Target: a bacterial protein of the GYD domain superfamily.

Target sequence (possibly a single domain): MPTYVMLSKLTEAGRKTVKKKPARTKEVNKEIEAMGGKVLAQYAVLGPYDYISVVEARDNETIARISMELGSRGTVEIMTLAAVSL

Starting nanobody, numbered sequentially along its chain: ELQLVESGGGLVQAGGSLTVSCAASGFTFSSAYLGWSRQAPGKERELVAMIGPGGRTYYADTVEGRFTISRDNAKNTLYLQMNSLKPEDTAMYYCVAVVWHQDGGLLYARRYWGQGTQVTVSG

A model of the two together, with the target as the first chain:
Amino acid sequence: MPTYVMLSKLTEAGRKTVKKKPARTKEVNKEIEAMGGKVLAQYAVLGPYDYISVVEARDNETIARISMELGSRGTVEIMTLAAVSL
Amino acid sequence: ELQLVESGGGLVQAGGSLTVSCAASGFTFSSAYLGWSRQAPGKERELVAMIGPGGRTYYADTVEGRFTISRDNAKNTLYLQMNSLKPEDTAMYYCVAVVWHQDGGLLYARRYWGQGTQVTVSG
Repeated sequence: MPTYVMLSKLTEAGRKTVKKKPARTKEVNKEIEAMGGKVLAQYAVLGPYDYISVVEARDNETIARISMELGSRGTVEIMTLAAVSL
Repeated sequence: ELQLVESGGGLVQAGGSLTVSCAASGFTFSSAYLGWSRQAPGKERELVAMIGPGGRTYYADTVEGRFTISRDNAKNTLYLQMNSLKPEDTAMYYCVAVVWHQDGGLLYARRYWGQGTQVTVSG
């Protein structure tokens, strides 16, 4: 199955949500898996993004649906990289 | 500049029908994954429908059989036909796009949102 790297940047509204509901990140991982994504690794990072998630999914359509489902419109910005193993 | 502009929202009676549309610009529409999400007052956003470049569709269980997503690649417009509307369908409806780009061998996608159009179903 293809691998993707999802880069997420919290918006101001998303930062408020994380502060209010710190367990929300674990709930999001369950949602990804219910949609056919397998979370291989996840990191909170320092830099222009806040989270990196390494996700296996069947195809670009599956990862696109996961991207559309994740977070409210006001909580995160998402960029998804297609990845290949070296 | 990428833009997604929704229109066609309004007040409709329960059992009625309404079509919302999303005019898109600034990207190759025919190759994009497109969808509609909604957010009801006090609720989390949910994806209600998606349509891929090949025309394959996805619907949330709550709307399947009542809503139809479609795309017109000649007009760069996405549609959602909503039939048999219920008060529970009352929400702000957002156009969403996932657009794949290629830059120097890097293949990546960005997710883009419209401003939303309000649909209110009175019963």

All structures and changes in binding described here were computed, not measured.

## Trial 1: L107→F, R110→Q

After L107→F and R110→Q in the binder's CDR3, the predicted interface was less stable, and the starting design remained the template. L107 had packed against target A82 and shared a backbone hydrogen bond with it, while R110 had only grazed the target. The variant could not be placed reliably, leaving the cause unclear.

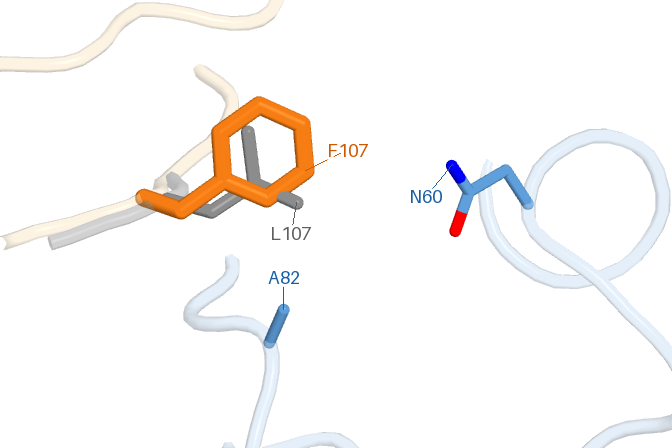
L107→F near target N60 and A82, with the old side chain gray, the new one orange and target residues blue. Each close-up shows one of several predicted models, with close polar atoms joined by dashes; only those that persist from model to model count as bonds in the text.

## Trial 2: Y33→R, G52→N

Once Y33→R in CDR1 and G52→N in CDR2 were made, the predicted interaction was severely undermined. Y33 had rested on target helix residues N60, E61 and A64, and G52 had lain just within reach of E61. Crowding at the helix may have contributed, but no dependable pose emerged.

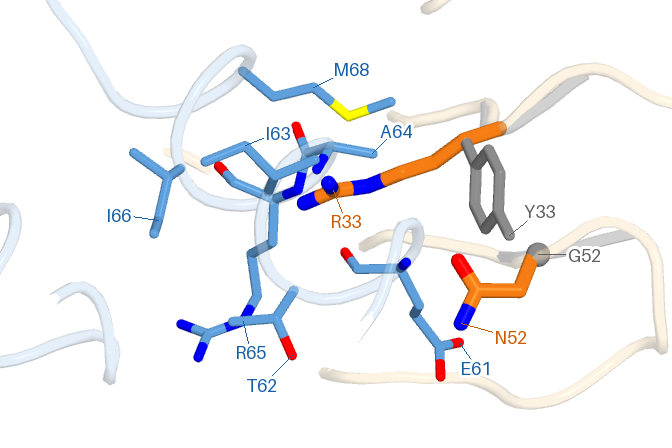
Y33→R and G52→N, overlaid on the template's pose near target E61, A64, R65 and M68.

## Trial 3: L107→N, R111→K

For L107→N and R111→K in CDR3, the computed call was far worse. R111 had hydrogen-bonded to the backbone of target S67, L70 and V76. Lysine's single amine might not have reproduced that network, and asparagine might have lost leucine's packing on target A82. Without a trustworthy pose, neither change could be singled out.

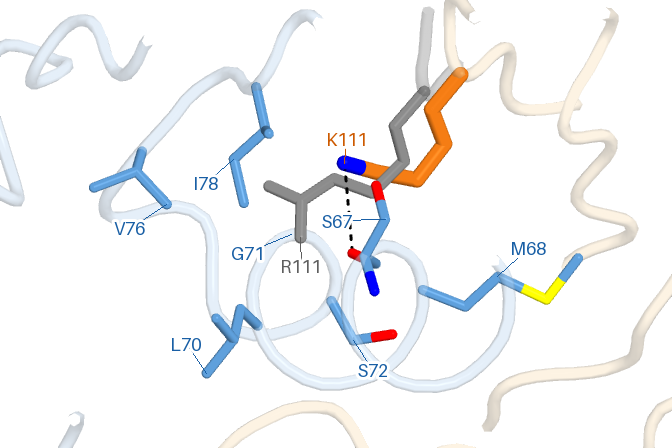
R111→K near target S67, L70, V76 and I78.

## Trial 4: A109→S, R111→N

When A109→S and R111→N were introduced into CDR3, the modelled complex was tighter, and this design became the template. S109 kept the backbone hydrogen bond to target T80. N111 gave up arginine's reach to target L70, V76 and I78, instead packing on S67 and hydrogen-bonding to both its backbone and side chain.

Elsewhere, binder Y58 gained a hydrogen bond to target E69, and binder W113 settled against target G71. A compact amide may have suited the target's small, polar serine, although the two changes were not separated.

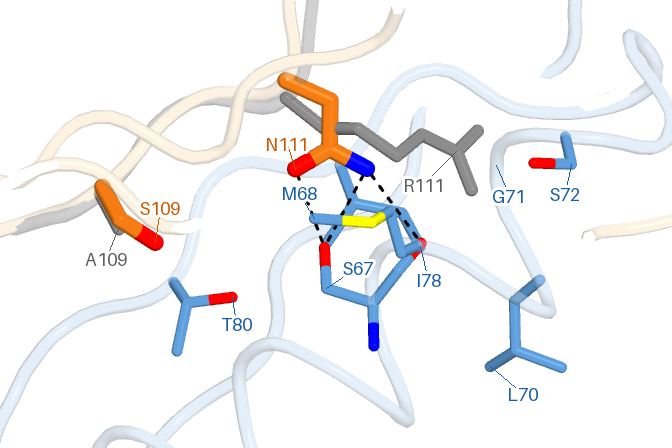
R111→N and A109→S near target S67, G71, I78 and T80.

## Trial 5: S109→V, N111→G

For S109→V and N111→G, the predicted outcome was a large loss of affinity. Glycine removed the amide that had bonded to target S67, and valine put a branched side chain beside the backbone pairing with target T80. Either could have mattered, but the binder's placement was too uncertain to tell.

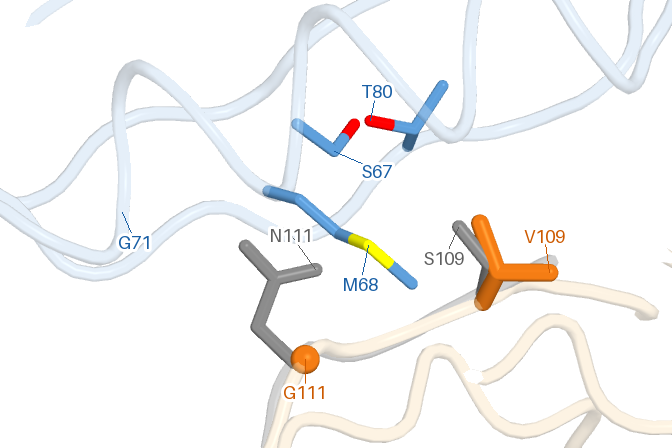
S109→V and N111→G near target S67, M68, G71 and T80.

## Trial 6: L34→N, V98→L

After L34→N in CDR1 and V98→L in CDR3, the modelled interface was plausibly less stable. V98 had packed on target A64 and M68, whereas leucine kept only A64. Position 34 hardly met the target in either form, but it usually faces the nanobody's core, where asparagine would fit poorly. These costs may have outweighed a new hydrogen bond from binder Y33 to the backbone of target E61.

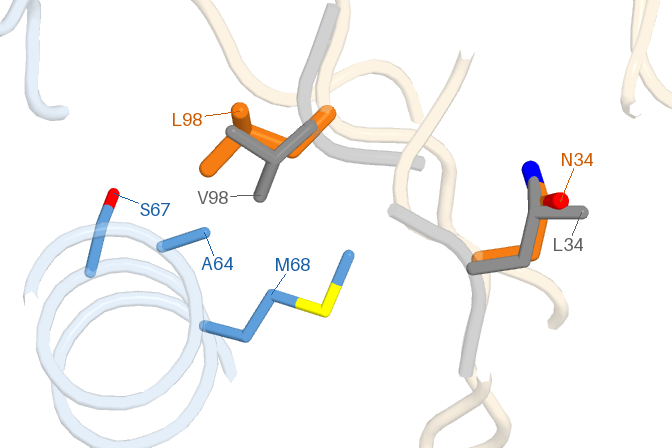
V98→L and L34→N near target A64, S67 and M68.

## Trial 7: G52→A, S109→Y

Once G52→A and S109→Y were made, the computed interaction was weakened. Position 52 still only brushed target E61. Y109 kept the backbone bond to target T80 and added packing and hydrogen bonds at I63 and A64. However, binder V98 lost target A64, and binder W100 lost target Y4 and I63. The large ring appeared to gain contacts at its neighbours' expense.

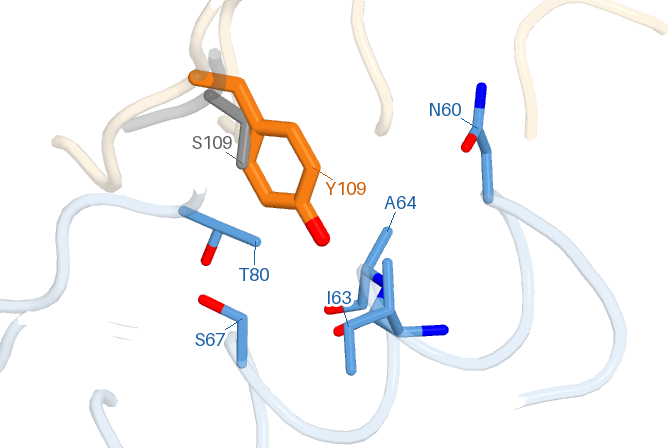
S109→Y near target I63, A64 and T80.

## Trial 8: R56→K, S109→T

R56→K in CDR2 with S109→T was predicted to be worse. R56 had packed against target E61 and formed a salt bridge with it, despite the nearby positive charge of target R58. The shorter lysine scarcely reached E61. T109 added packing and a hydrogen bond at target T80, while binder R110 lost its packing on target M79. The missing salt bridge was a plausible cause, though not an isolated one.

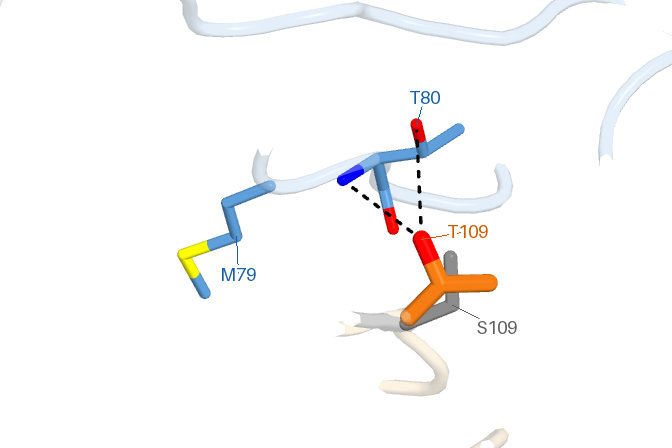
S109→T beside target M79 and T80.

## Trial 9: P53→K, G105→R

When P53→K in CDR2 and G105→R in CDR3 were introduced, the predicted complex was tighter, and both entered the template. Neither position held a steady contact with the target before or after, and binder Y58 lost its hydrogen bond to target E69. The contacts did not explain the gain.

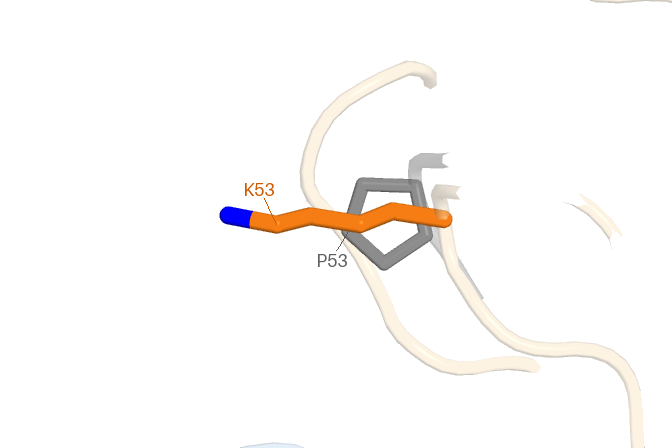
P53→K, with no target residue close enough to draw.

## Trial 10: R56→Y, S109→V

With R56→Y and S109→V, the expected outcome was a steep drop in affinity. Tyrosine removed the positive charge beside target E61, and valine again placed a branched side chain opposite target T80. No reliable pose was found, so both explanations stayed tentative.

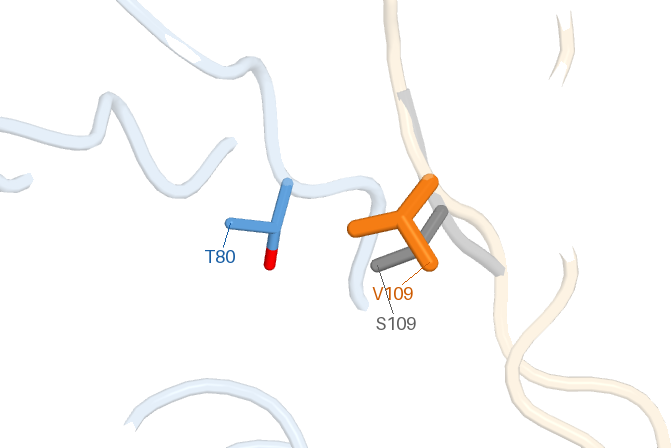
S109→V beside target T80.

## Trial 11: Y33→I, W100→F

The interface after Y33→I and W100→F was predicted to be less stable. I33 kept target E61 and A64 but exchanged N60 for M68. In CDR3, W100 had spanned target Y4, N60 and I63, while the smaller phenylalanine reached only N60. That lost coverage may have outweighed a new salt bridge from binder R56 to target D59 and packing of binder L106 on target L81.

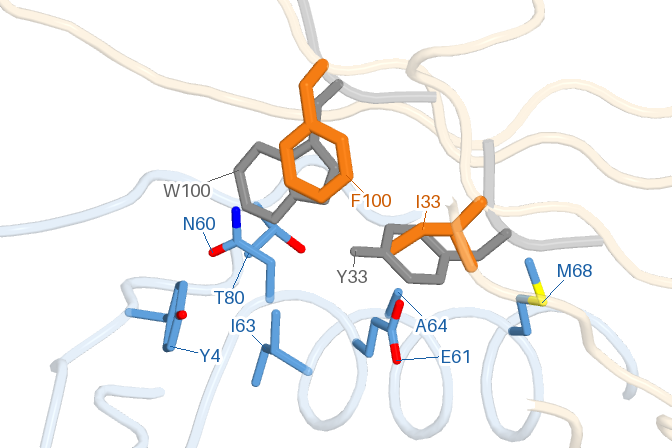
Y33→I and W100→F near target Y4, N60, E61, I63, A64 and M68.

## Trial 12: G54→S, D103→R

Once G54→S in CDR2 and D103→R in CDR3 were made, the modelled interaction was about the same, and the template stood. S54 came only into glancing contact with target E61. Position 103 had no lasting contact with either charge, which probably explained why the reversal mattered little.

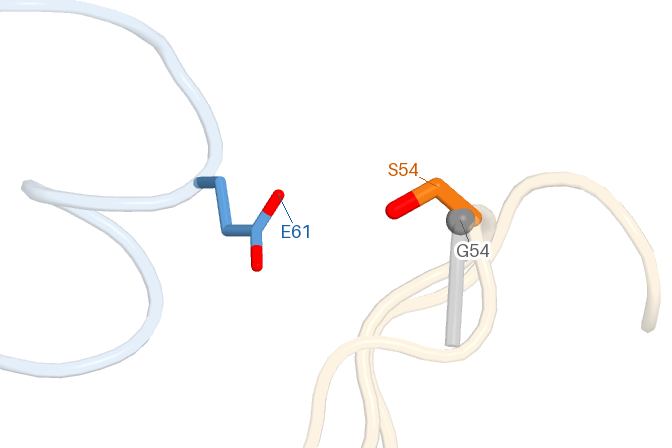
G54→S near target E61.

## Trial 13: Y33→E, L107→E

For Y33→E and L107→E, the computed call was better, and both were carried forward. E107 preserved the packing and backbone bond with target A82 and added a hydrogen bond to target N60, which leucine's side chain could not offer. Binder L106 also gained packing on target V84.

E33 still lay against target E61 and A64 but lost N60. An acid beside another acid offered no obvious advantage, so position 107 seemed the likelier contributor, although neither change was tried alone.

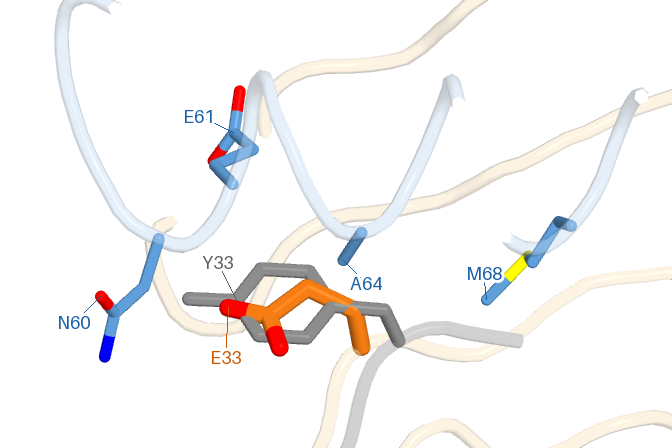
Y33→E near target N60, E61, A64 and M68.

## Trial 14: W100→F, D103→A

When W100→F and D103→A were introduced, the modelled complex was weaker. F100 touched target N60 and A64 but lost tryptophan's contacts with Y4 and I63. Position 103 still made no steady contact, so the smaller ring was the more probable cause.

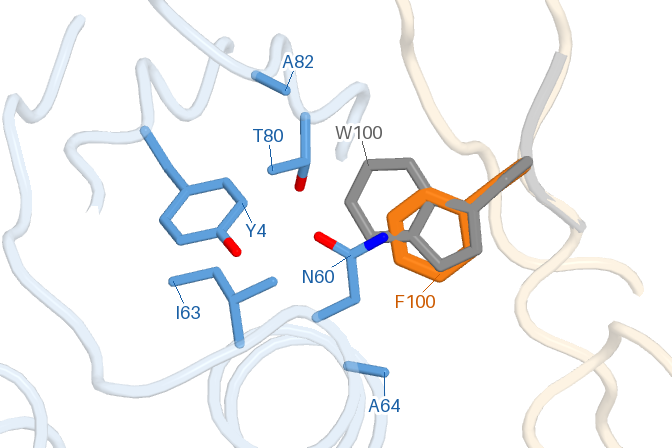
W100→F near target Y4, N60, I63 and A64.

## Trial 15: R56→K, W100→F

For R56→K with W100→F, the prediction was a large loss of affinity. F100 again lost target Y4 and I63, K56 lost the salt bridge and packing with target E61, and binder L106 came away from target V84. The drop exceeded that of trial 14 on the same template, suggesting that arginine's reach and shape mattered beyond its charge.

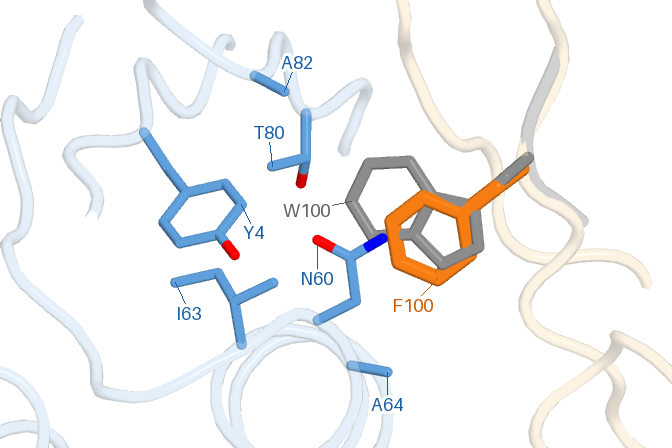
W100→F near target Y4, I63, T80 and A82.

## Trial 16: M50→V, Y108→M

After M50→V in CDR2 and Y108→M in CDR3, the predicted interface was about as stable as before, and neither change was kept. V50 lost target E61 but still packed on R65 and M68. M108 covered target M79 and L81 as tyrosine had, suggesting that nonpolar packing there did not require a ring.

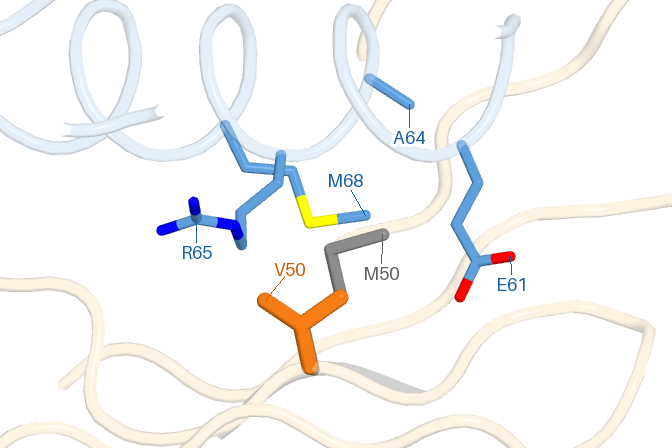
M50→V near target E61, A64, R65 and M68.

## Trial 17: R105→V, E107→L

Once R105→V and E107→L were made, the predicted interaction was undermined. L107 kept the contacts with target A82 but lost the hydrogen bond to N60. Valine gave up R105's faint touch on target V84, and binder L106 lost its packing there too. This supported a role for E107 without separating it from R105.

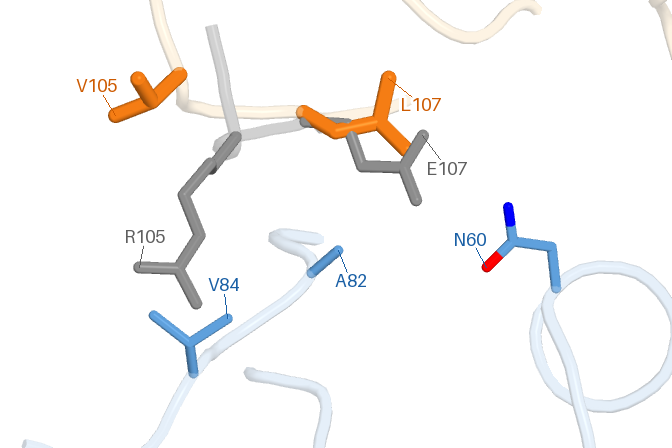
E107→L and R105→V near target N60, A82 and V84.

## Final design

The best design was the template from trial 13, predicted to bind far better than the start and modelled with a confident interface. It carried Y33→E, P53→K, G105→R, L107→E, A109→S and R111→N.

Final sequence: ELQLVESGGGLVQAGGSLTVSCAASGFTFSSAELGWSRQAPGKERELVAMIGKGGRTYYADTVEGRFTISRDNAKNTLYLQMNSLKPEDTAMYYCVAVVWHQDGRLEYSRNYWGQGTQVTVSG

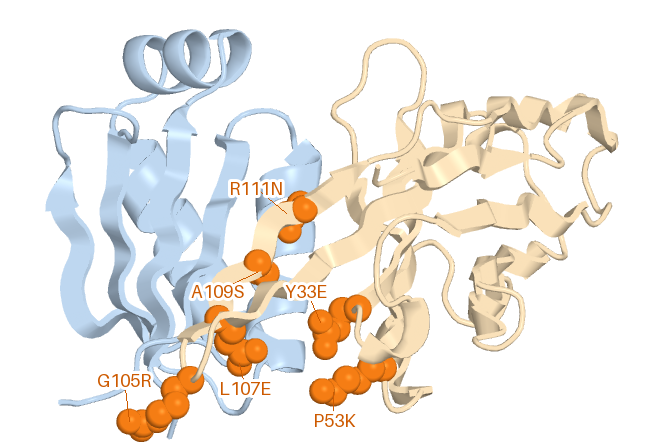
The final complex, with the target pale blue, the binder pale orange and side chains differing from the start as orange spheres.

## What the predictions favored

The predictions favored a CDR3 paired along the target's strand, with the backbones of binder positions 107 and 109 bonded to target A82 and T80. The preferred side chains were a glutamate at 107 reaching target N60, a small serine at 109 and an asparagine at 111 bonding to target S67. Around the target's helix, they favored a broad tryptophan at binder position 100 over target Y4 and I63, an arginine at 56 against target E61 and a compact valine at 98 on target A64 and M68. Binder positions 50 and 108 tolerated other nonpolar residues.

Changes always came in pairs, so these individual preferences remained inferences. The predictions argued against shrinking W100 to phenylalanine, replacing R56 even with lysine, putting branched or bulky side chains at 109, and stripping position 111 to glycine.